# Mutating a minibinder against bacterial inosine-5'-monophosphate dehydrogenase

The target is bacterial inosine-5'-monophosphate dehydrogenase.

Target sequence: MTVARILAEKGSSVITVSPDRTLDEAIHLLADKSIGAVVVTNADGTVAGIISERDIMRVLARHGGASFDERVSAHMTTKVVTCTRTATIEDVMETMTNGRFRHIPVCEEGKLVGMISIGDVVKRRIATVEAEHQAMRDYITMA

Starting binder sequence: MSEERKKELIKFLKQAVKNTQRNKENLVVLAGGDIEKAKKLIKDYVEETQYEEFLKKVLKLLQ

The two are predicted to dock like this:
Amino acid sequence: MTVARILAEKGSSVITVSPDRTLDEAIHLLADKSIGAVVVTNADGTVAGIISERDIMRVLARHGGASFDERVSAHMTTKVVTCTRTATIEDVMETMTNGRFRHIPVCEEGKLVGMISIGDVVKRRIATVEAEHQAMRDYITMA
Amino acid sequence: MSEERKKELIKFLKQAVKNTQRNKENLVVLAGGDIEKAKKLIKDYVEETQYEEFLKKVLKLLQ
Repeated sequence: MTVARILAEKGSSVITVSPDRTLDEAIHLLADKSIGAVVVTNADGTVAGIISERDIMRVLARHGGASFDERVSAHMTTKVVTCTRTATIEDVMETMTNGRFRHIPVCEEGKLVGMISIGDVVKRRIATVEAEHQAMRDYITMA
Repeated sequence: MSEERKKELIKFLKQAVKNTQRNKENLVVLAGGDIEKAKKLIKDYVEETQYEEFLKKVLKLLQ
């Protein structure tokens, strides 16, 4: 199973934010969409970074409410590991495990085209395990 | 802070608690019974638990 297939099944729309938006705006976006992270994109569609709810909470915990007006660019993760549509689910799982990433942007020719979360990967892994379990049950009951 | 901003922060924190609980479940599935993966992910699981406790404390203070 490839990233391309996962994006096709979950939907290809990507929620993004500009680096010059405020943390308050990022909070609204994350809460309204019920997501844990959002890709930060430049005007040309390239990835500038990624910012998570946890990144924002760390800032608020250390700097207080004045931080709401600070820029996403000041607190985002800029060293972002990405993948392509041709990556396998196993490649993504390995990257998430080894790098301790929960979200990996999907890029084609330097442009953002999607994002894969740990939840997306887990959903497919559960479906695979359930299919294997059902196939094994069918084999045992037919024997 | 304004009441509107406080309400939005509470909504954000409640969602963050749910996300953290789901992350812990997802980490268990990601390990998938592979002991070497489990060893790598134990640290992440502990961090999720500590974060969940922190979020719940902040929620109590705001509510």

All structures and binding effects described here are predicted by computation, and none has been measured.

## Asparagine 23 to arginine

Is binding preserved when the binder carries this mutation?

Prediction: No, it's reduced relative to the starting design, the incumbent. The binder's Asn23 only grazes the target's Arg54, Arg102 and Ile118, and the mutant cannot be placed reliably. The two target arginines may repel an added positive charge.

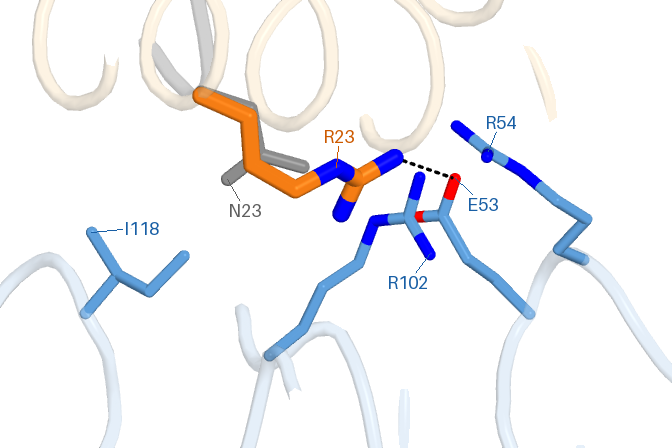
Asparagine 23 to arginine, with the old side chain gray, the new one orange and target residues, including Arg54 and Arg102, blue. The close-ups each come from a single predicted structure, whose polar contacts are dashed; only those that persist from model to model count as bonds in the text.

## Arginine 5 to lysine, asparagine 19 to aspartate, tyrosine 51 to phenylalanine

Gain, loss or no change from these mutations?

Prediction: A large loss, with no dependable bound structure. In the incumbent, Arg5 forms salt bridges with target Asp24 and Asp69, while binder Asn19 and Tyr51 hydrogen-bond to target Glu53. Aspartate facing that glutamate could be repelled, though its effect is not isolated.

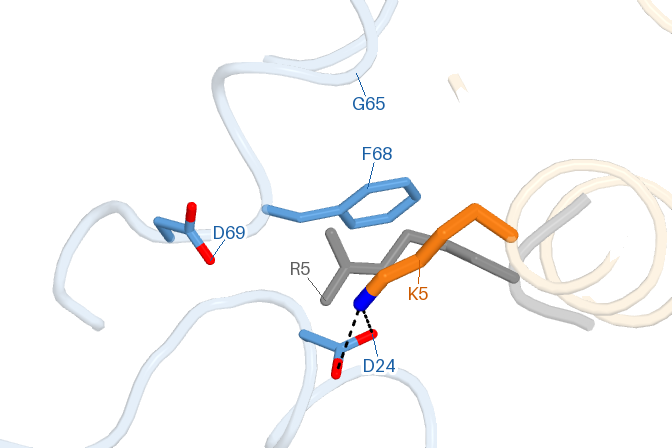
Arginine 5 to lysine, with target Asp24, Phe68 and Asp69.

## Aspartate 44 to glutamate

Would this mutation help or hurt the interaction with the target?

Prediction: Neither, really, so the incumbent stays. Binder Asp44 rests against target Arg100, and the longer glutamate adds a salt bridge to it. However, the binder shifts and its Lys11 loses a salt bridge to target Asp32, among other exchanges that may cancel out.

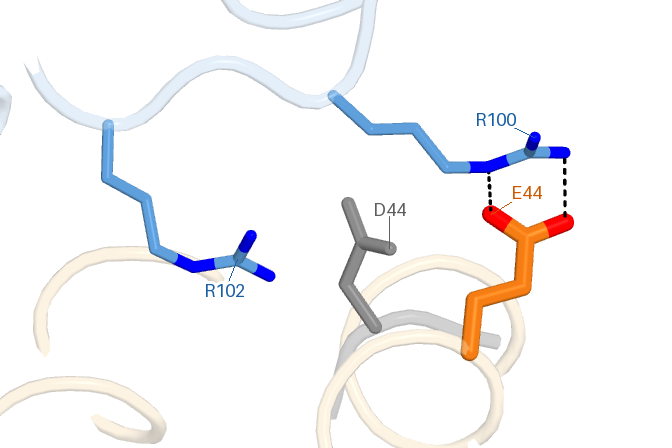
Aspartate 44 to glutamate, with target Arg100 and Arg102.

## Lysine 11 to arginine, phenylalanine 12 to valine, leucine 55 to phenylalanine

Is binding preserved in this triple mutant?

Prediction: No, it's greatly reduced, and the binder's placement becomes uncertain. The incumbent's Phe12 nestles among target Ile27, Leu30, Glu53, Ile56 and Met57, a mostly hydrophobic site that valine probably underfills. Disturbing binder Lys11, paired with target Asp32, or binder Leu55, against target Met57, could also contribute.

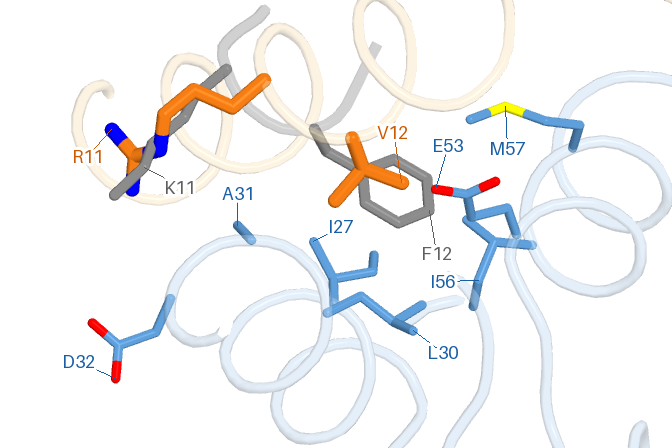
Phenylalanine 12 to valine and lysine 11 to arginine, with target Ile27, Asp32 and Met57.

## Asparagine 26 to isoleucine

Gain, loss or no change from isoleucine here?

Prediction: A large loss. Binder Asn26 lies against target Ile118 and Val122, yet matching those hydrophobic neighbors with isoleucine yields no trustworthy complex. A side chain that branches close to the backbone may fit poorly.

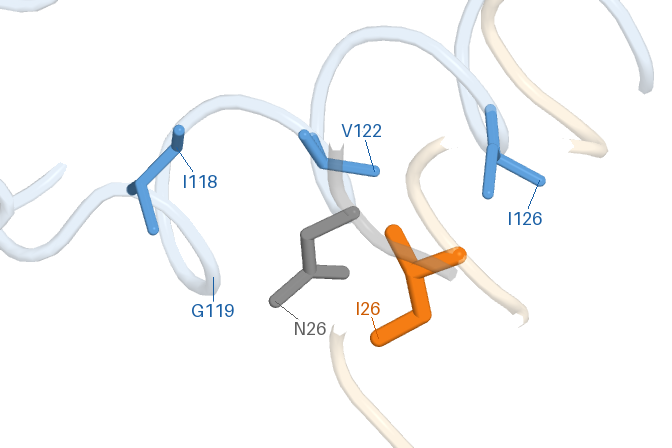
Asparagine 26 to isoleucine, with target Ile118, Gly119 and Val122.

## Glutamate 8 to lysine, asparagine 26 to tyrosine, valine 29 to phenylalanine

Would these mutations help or hurt?

Prediction: Hurt, and the new contacts are uncertain. The incumbent's Glu8 hydrogen-bonds to target His28, while its Asn26 and Val29 lie along the target helix bearing Val122. Two aromatic rings might crowd that helix, but the mutations cannot be judged separately.

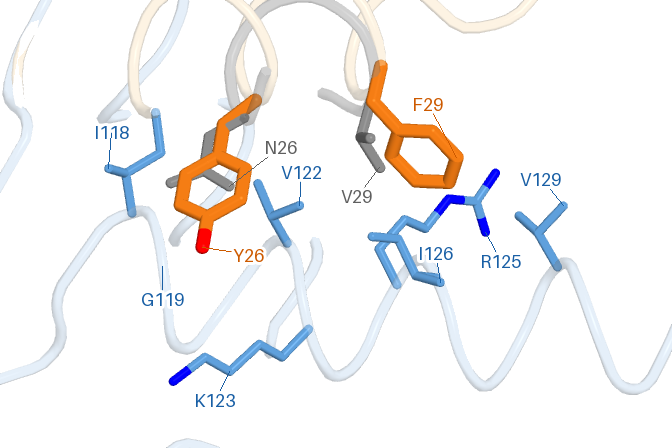
Valine 29 to phenylalanine and asparagine 26 to tyrosine, with target Ile118, Val122 and Ile126.

## Asparagine 26 to lysine

Is binding preserved in the lysine mutant?

Prediction: No, it's sharply reduced, and no convincing complex emerges. Lysine would put a long, charged side chain where binder Asn26 meets target Ile118 and Val122. Taken with isoleucine and tyrosine, this suggests that space here is limited.

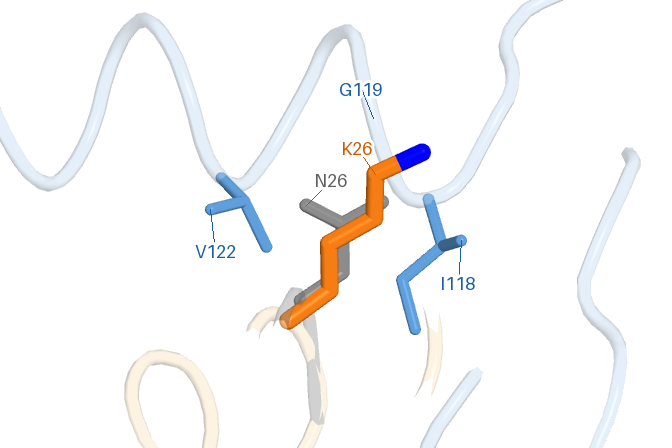
Asparagine 26 to lysine, with target Ile118, Gly119 and Val122.

## Glutamate 8 to isoleucine

Gain, loss or no change from this mutation?

Prediction: Gain, and the mutant becomes the incumbent. Binder Glu8 hydrogen-bonds to target His28 but sits near the target's negatively charged Asp24. Isoleucine gives up that bond and lies against target Ile27, His28 and Ala31. Less repulsion and more nonpolar contact probably outweigh the lost bond.

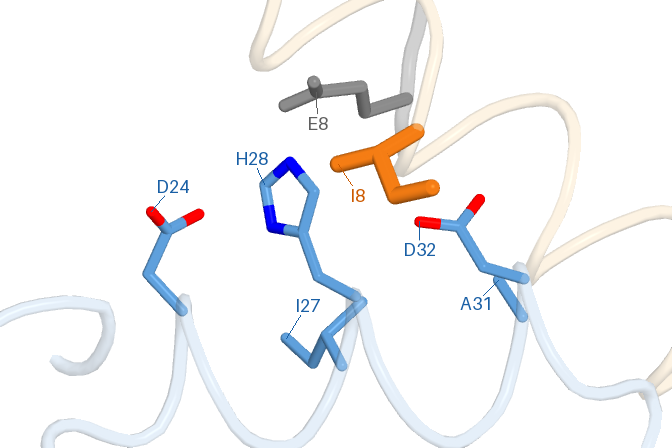
Glutamate 8 to isoleucine, with target Asp24, Ile27, His28 and Ala31.

## Leucine 9 to phenylalanine

Would phenylalanine here help or hurt?

Prediction: Help, so Phe9 joins Ile8 in the incumbent. Leucine touches only target Phe68, whereas the ring also reaches target Met57 and Leu60, apparently filling this hydrophobic patch better. The binder shifts, and its Ile8 lets go of target Ile27 and Ala31.

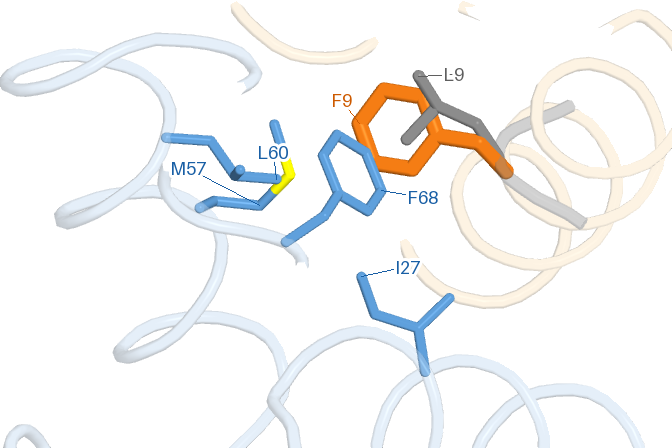
Leucine 9 to phenylalanine, with target Met57, Leu60 and Phe68.

## Phenylalanine 12 to asparagine, leucine 27 to phenylalanine, lysine 40 to tyrosine

Is binding preserved with these three mutations?

Prediction: No, it's greatly reduced. Of the ring's former partners, binder Asn12 keeps only target Ile27. The binder shifts, and its Phe27 and Tyr40 both settle against target Ile118. Those additions apparently cannot repay the emptied hydrophobic site, although position 12 is not tested alone.

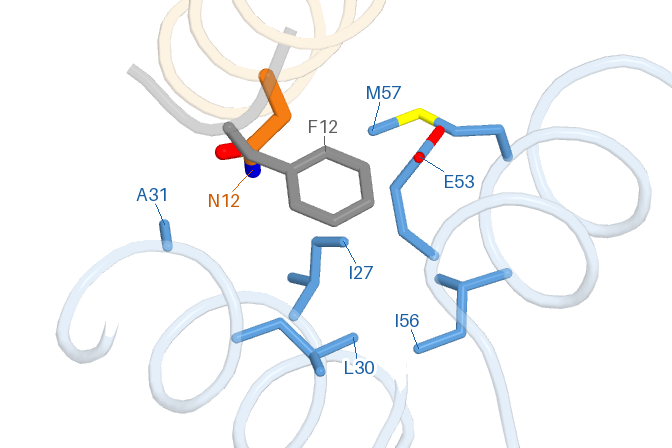
Phenylalanine 12 to asparagine, with target Ile27, Leu30, Ile56 and Met57.

## Isoleucine 8 to methionine

Gain, loss or no change from methionine here?

Prediction: No real change, and the incumbent keeps Ile8. Both side chains lean on target His28, and neither brings a negative charge near target Asp24, which may explain why they perform alike.

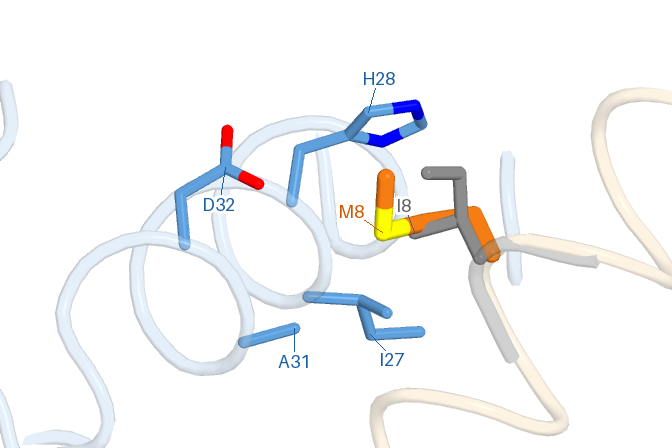
Isoleucine 8 to methionine, with target Ile27, His28 and Ala31.

## Valine 17 to isoleucine, asparagine 26 to serine, tyrosine 51 to phenylalanine

Would this combination help or hurt?

Prediction: Help, and all three mutations enter the incumbent. Binder Ser26 still meets target Ile118 and Val122, binder Phe51 still meets target Arg54 and Met57, and position 17 makes no consistent contact either way. Elsewhere, binder Phe9, Ala16 and Leu27 pick up target Ile27, Glu53 and Ile118, respectively. The smaller serine may allow a closer fit, but the credit belongs to the set.

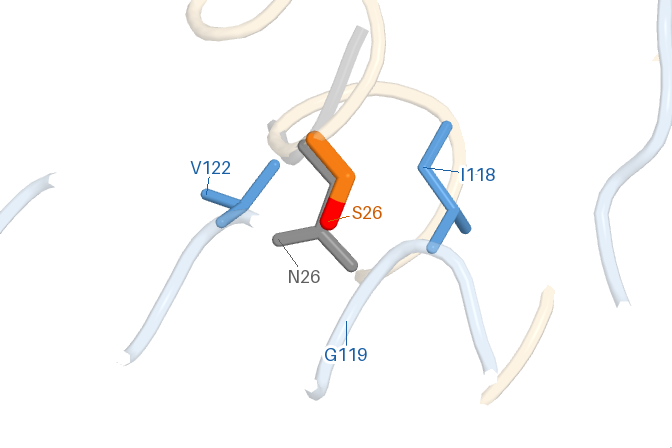
Asparagine 26 to serine, with target Ile118, Gly119 and Val122.

## Alanine 38 to glutamate, aspartate 44 to glutamate, glutamate 48 to leucine

Is binding preserved in this mutant?

Prediction: Yes, essentially preserved, and the incumbent stays. Binder Leu48 touches target Arg102 but forfeits the glutamate's salt bridges to target Arg54 and Arg102. Binder Glu44 leaves target Arg100 and pairs with both of those arginines, perhaps compensating. Position 38 has no lasting target contact.

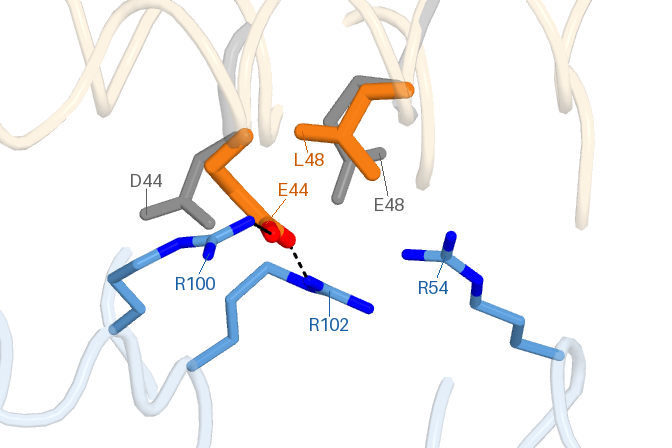
Aspartate 44 to glutamate and glutamate 48 to leucine, with target Arg54, Arg100 and Arg102.

## Arginine 5 to lysine, isoleucine 8 to methionine, asparagine 19 to lysine

Gain, loss or no change from this set?

Prediction: A large loss. Binder Lys19 replaces a hydrogen bond to target Glu53 with a salt bridge, but binder Lys5 loses arginine's salt bridges to target Asp24 and Asp69 and its contact with target Phe68. Methionine alone is neutral in an earlier incumbent, so suspicion falls on the lysines.

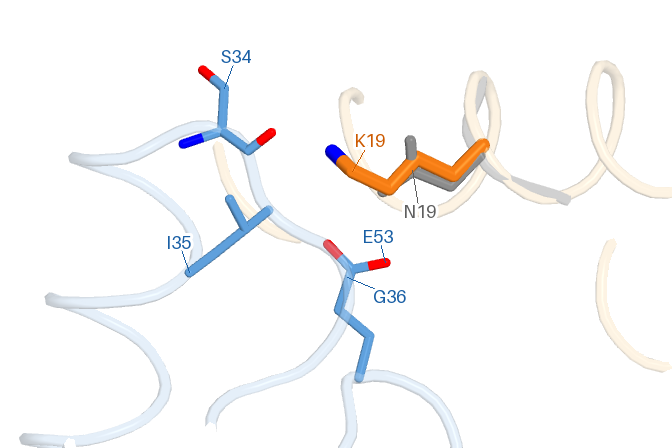
Asparagine 19 to lysine, with target Ser34, Ile35, Gly36 and Glu53.

## Aspartate 44 to glutamate in the current incumbent

Would this mutation alone now help or hurt?

Prediction: Hurt, badly. Binder Asp44 now forms salt bridges with target Arg100 and Arg102. Glutamate keeps these but loses close packing and a backbone hydrogen bond with Arg102. The extra length may spoil a precise fit, and its neutral showing in two earlier mutants suggests that the cost depends on the surrounding sequence.

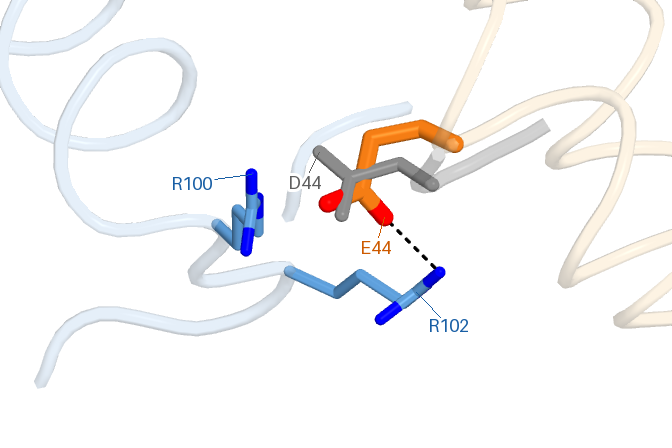
Aspartate 44 to glutamate, with target Arg100 and Arg102.

## Asparagine 23 to phenylalanine, serine 26 to tyrosine, valine 29 to alanine

Is binding preserved with this combination?

Prediction: No, it's far weaker. Binder Phe23 gains firmer contact with target Arg102 and Ile118, while binder Tyr26 trades target Ile118 for Gly119. Binder Ala29 loses target Val122 and only brushes Ile126. The binder's Lys40 and Leu41 also leave target Thr97, suggesting that the new rings wedge the surfaces apart.

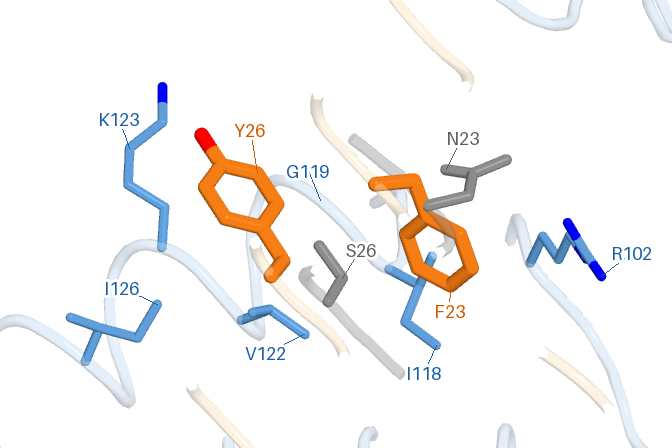
Serine 26 to tyrosine and asparagine 23 to phenylalanine, with target Arg102, Ile118, Gly119 and Val122.

## Glutamine 15 to phenylalanine, asparagine 23 to methionine, glutamate 48 to leucine

Gain, loss or no change from these mutations?

Prediction: Essentially no change, so none is kept. Binder Phe15 swaps hydrogen bonds to target Ala31 and Ser34 for packing against target Ser34, Ile35 and Glu53. Binder Met23 and Leu48 touch target Arg102. A new salt bridge from binder Glu47 to target Arg54 may offset those lost at position 48.

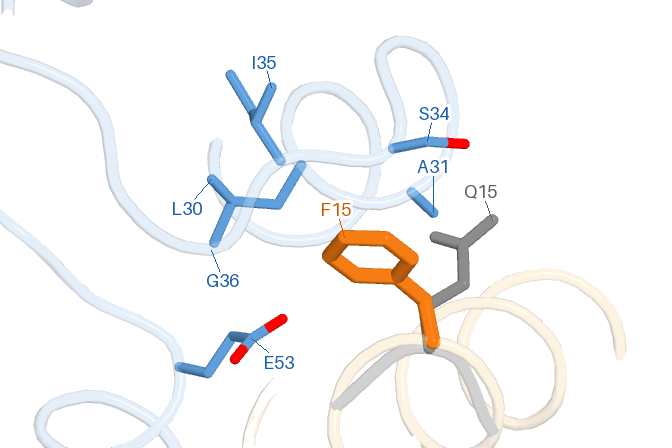
Glutamine 15 to phenylalanine, with target Ala31, Ser34, Ile35 and Glu53.

## Arginine 5 to asparagine, isoleucine 8 to valine, asparagine 23 to valine

Would these mutations help or hurt the interaction?

Prediction: Hurt, severely. Binder Val8 keeps target His28 and binder Val23 touches target Arg102, which loses its salt bridge with binder Asp44. The short, neutral Asn5 of the binder abandons target Asp24, Phe68 and Asp69. Either disruption could contribute.

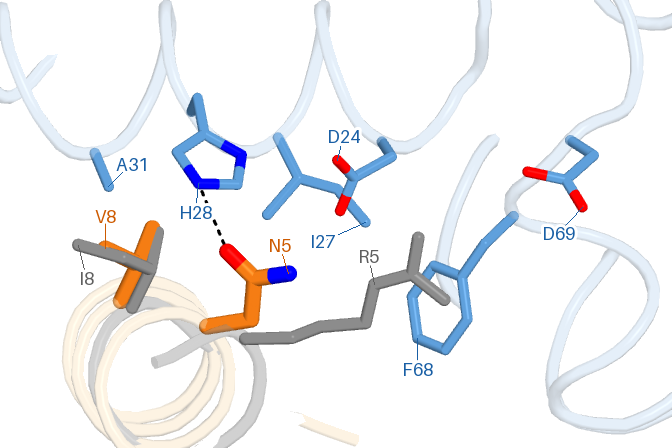
Arginine 5 to asparagine and isoleucine 8 to valine, with target Asp24, His28, Phe68 and Asp69.

## Phenylalanine 51 to lysine

Is binding preserved with lysine at this position?

Prediction: No, it's greatly reduced. Binder Phe51 lies across target Arg54 and Met57. Lysine keeps the methionine contact and gains a salt bridge to target Glu53, but binder Phe9 and Leu13 lose touch with target Met57. A charge here probably unsettles the hydrophobic cluster.

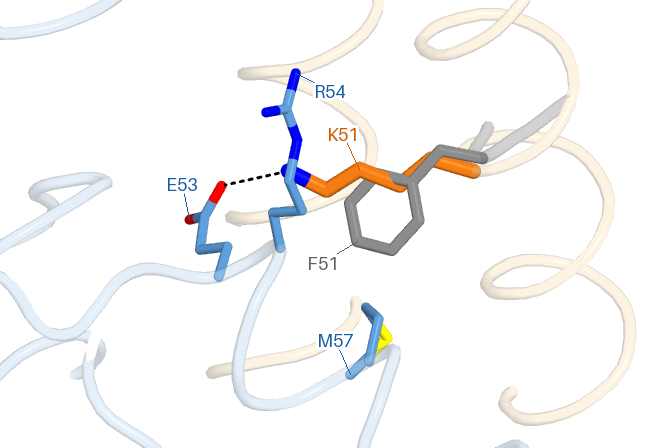
Phenylalanine 51 to lysine, with target Glu53, Arg54 and Met57.

## Which mutations are carried forward?

The best design combines glutamate 8 to isoleucine, leucine 9 to phenylalanine, valine 17 to isoleucine, asparagine 26 to serine and tyrosine 51 to phenylalanine. It is predicted to bind far better than the starting design, with a confidently modelled interface.

Final binder sequence: MSEERKKIFIKFLKQAIKNTQRNKESLVVLAGGDIEKAKKLIKDYVEETQFEEFLKKVLKLLQ

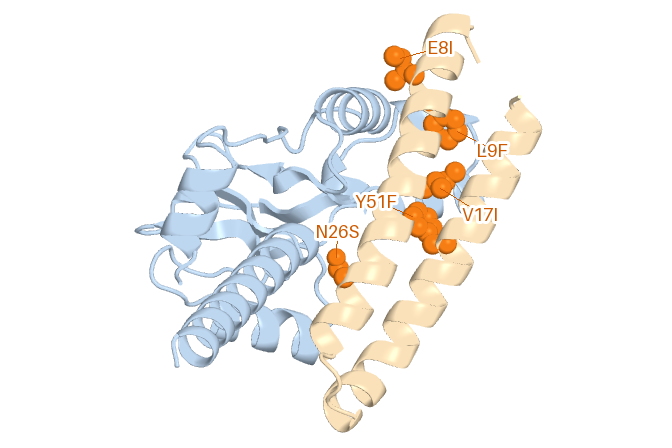
The whole final complex, with the target pale blue, the binder pale orange and the mutated side chains as orange spheres.

## What does this target want from a binder?

The predictions favor a hydrophobic core around target Met57, built from phenylalanines at binder positions 9, 12 and 51. Beside target His28, they favor a nonpolar residue at position 8, either isoleucine or methionine. Along the target helix bearing Ile118 and Val122, they point to a small residue such as serine at position 26, with binder Val29 retained.

Around this core, the predictions favor complementary charges: binder Arg5 facing target Asp24 and Asp69, and binder Asp44 facing target Arg100 and Arg102. Binder Glu48 looks replaceable when another acidic residue reaches target Arg54. Support for binder Arg5, Phe12 and Ser26 rests on their contacts and on combined mutations, so it is less direct.

The predictions argue against shrinking positions 5 or 12, placing bulky side chains at 26, or adding positive charge at 23 or 51. They also caution against lengthening Asp44 alone once it fits closely, and against accepting a new salt bridge at the expense of hydrophobic packing.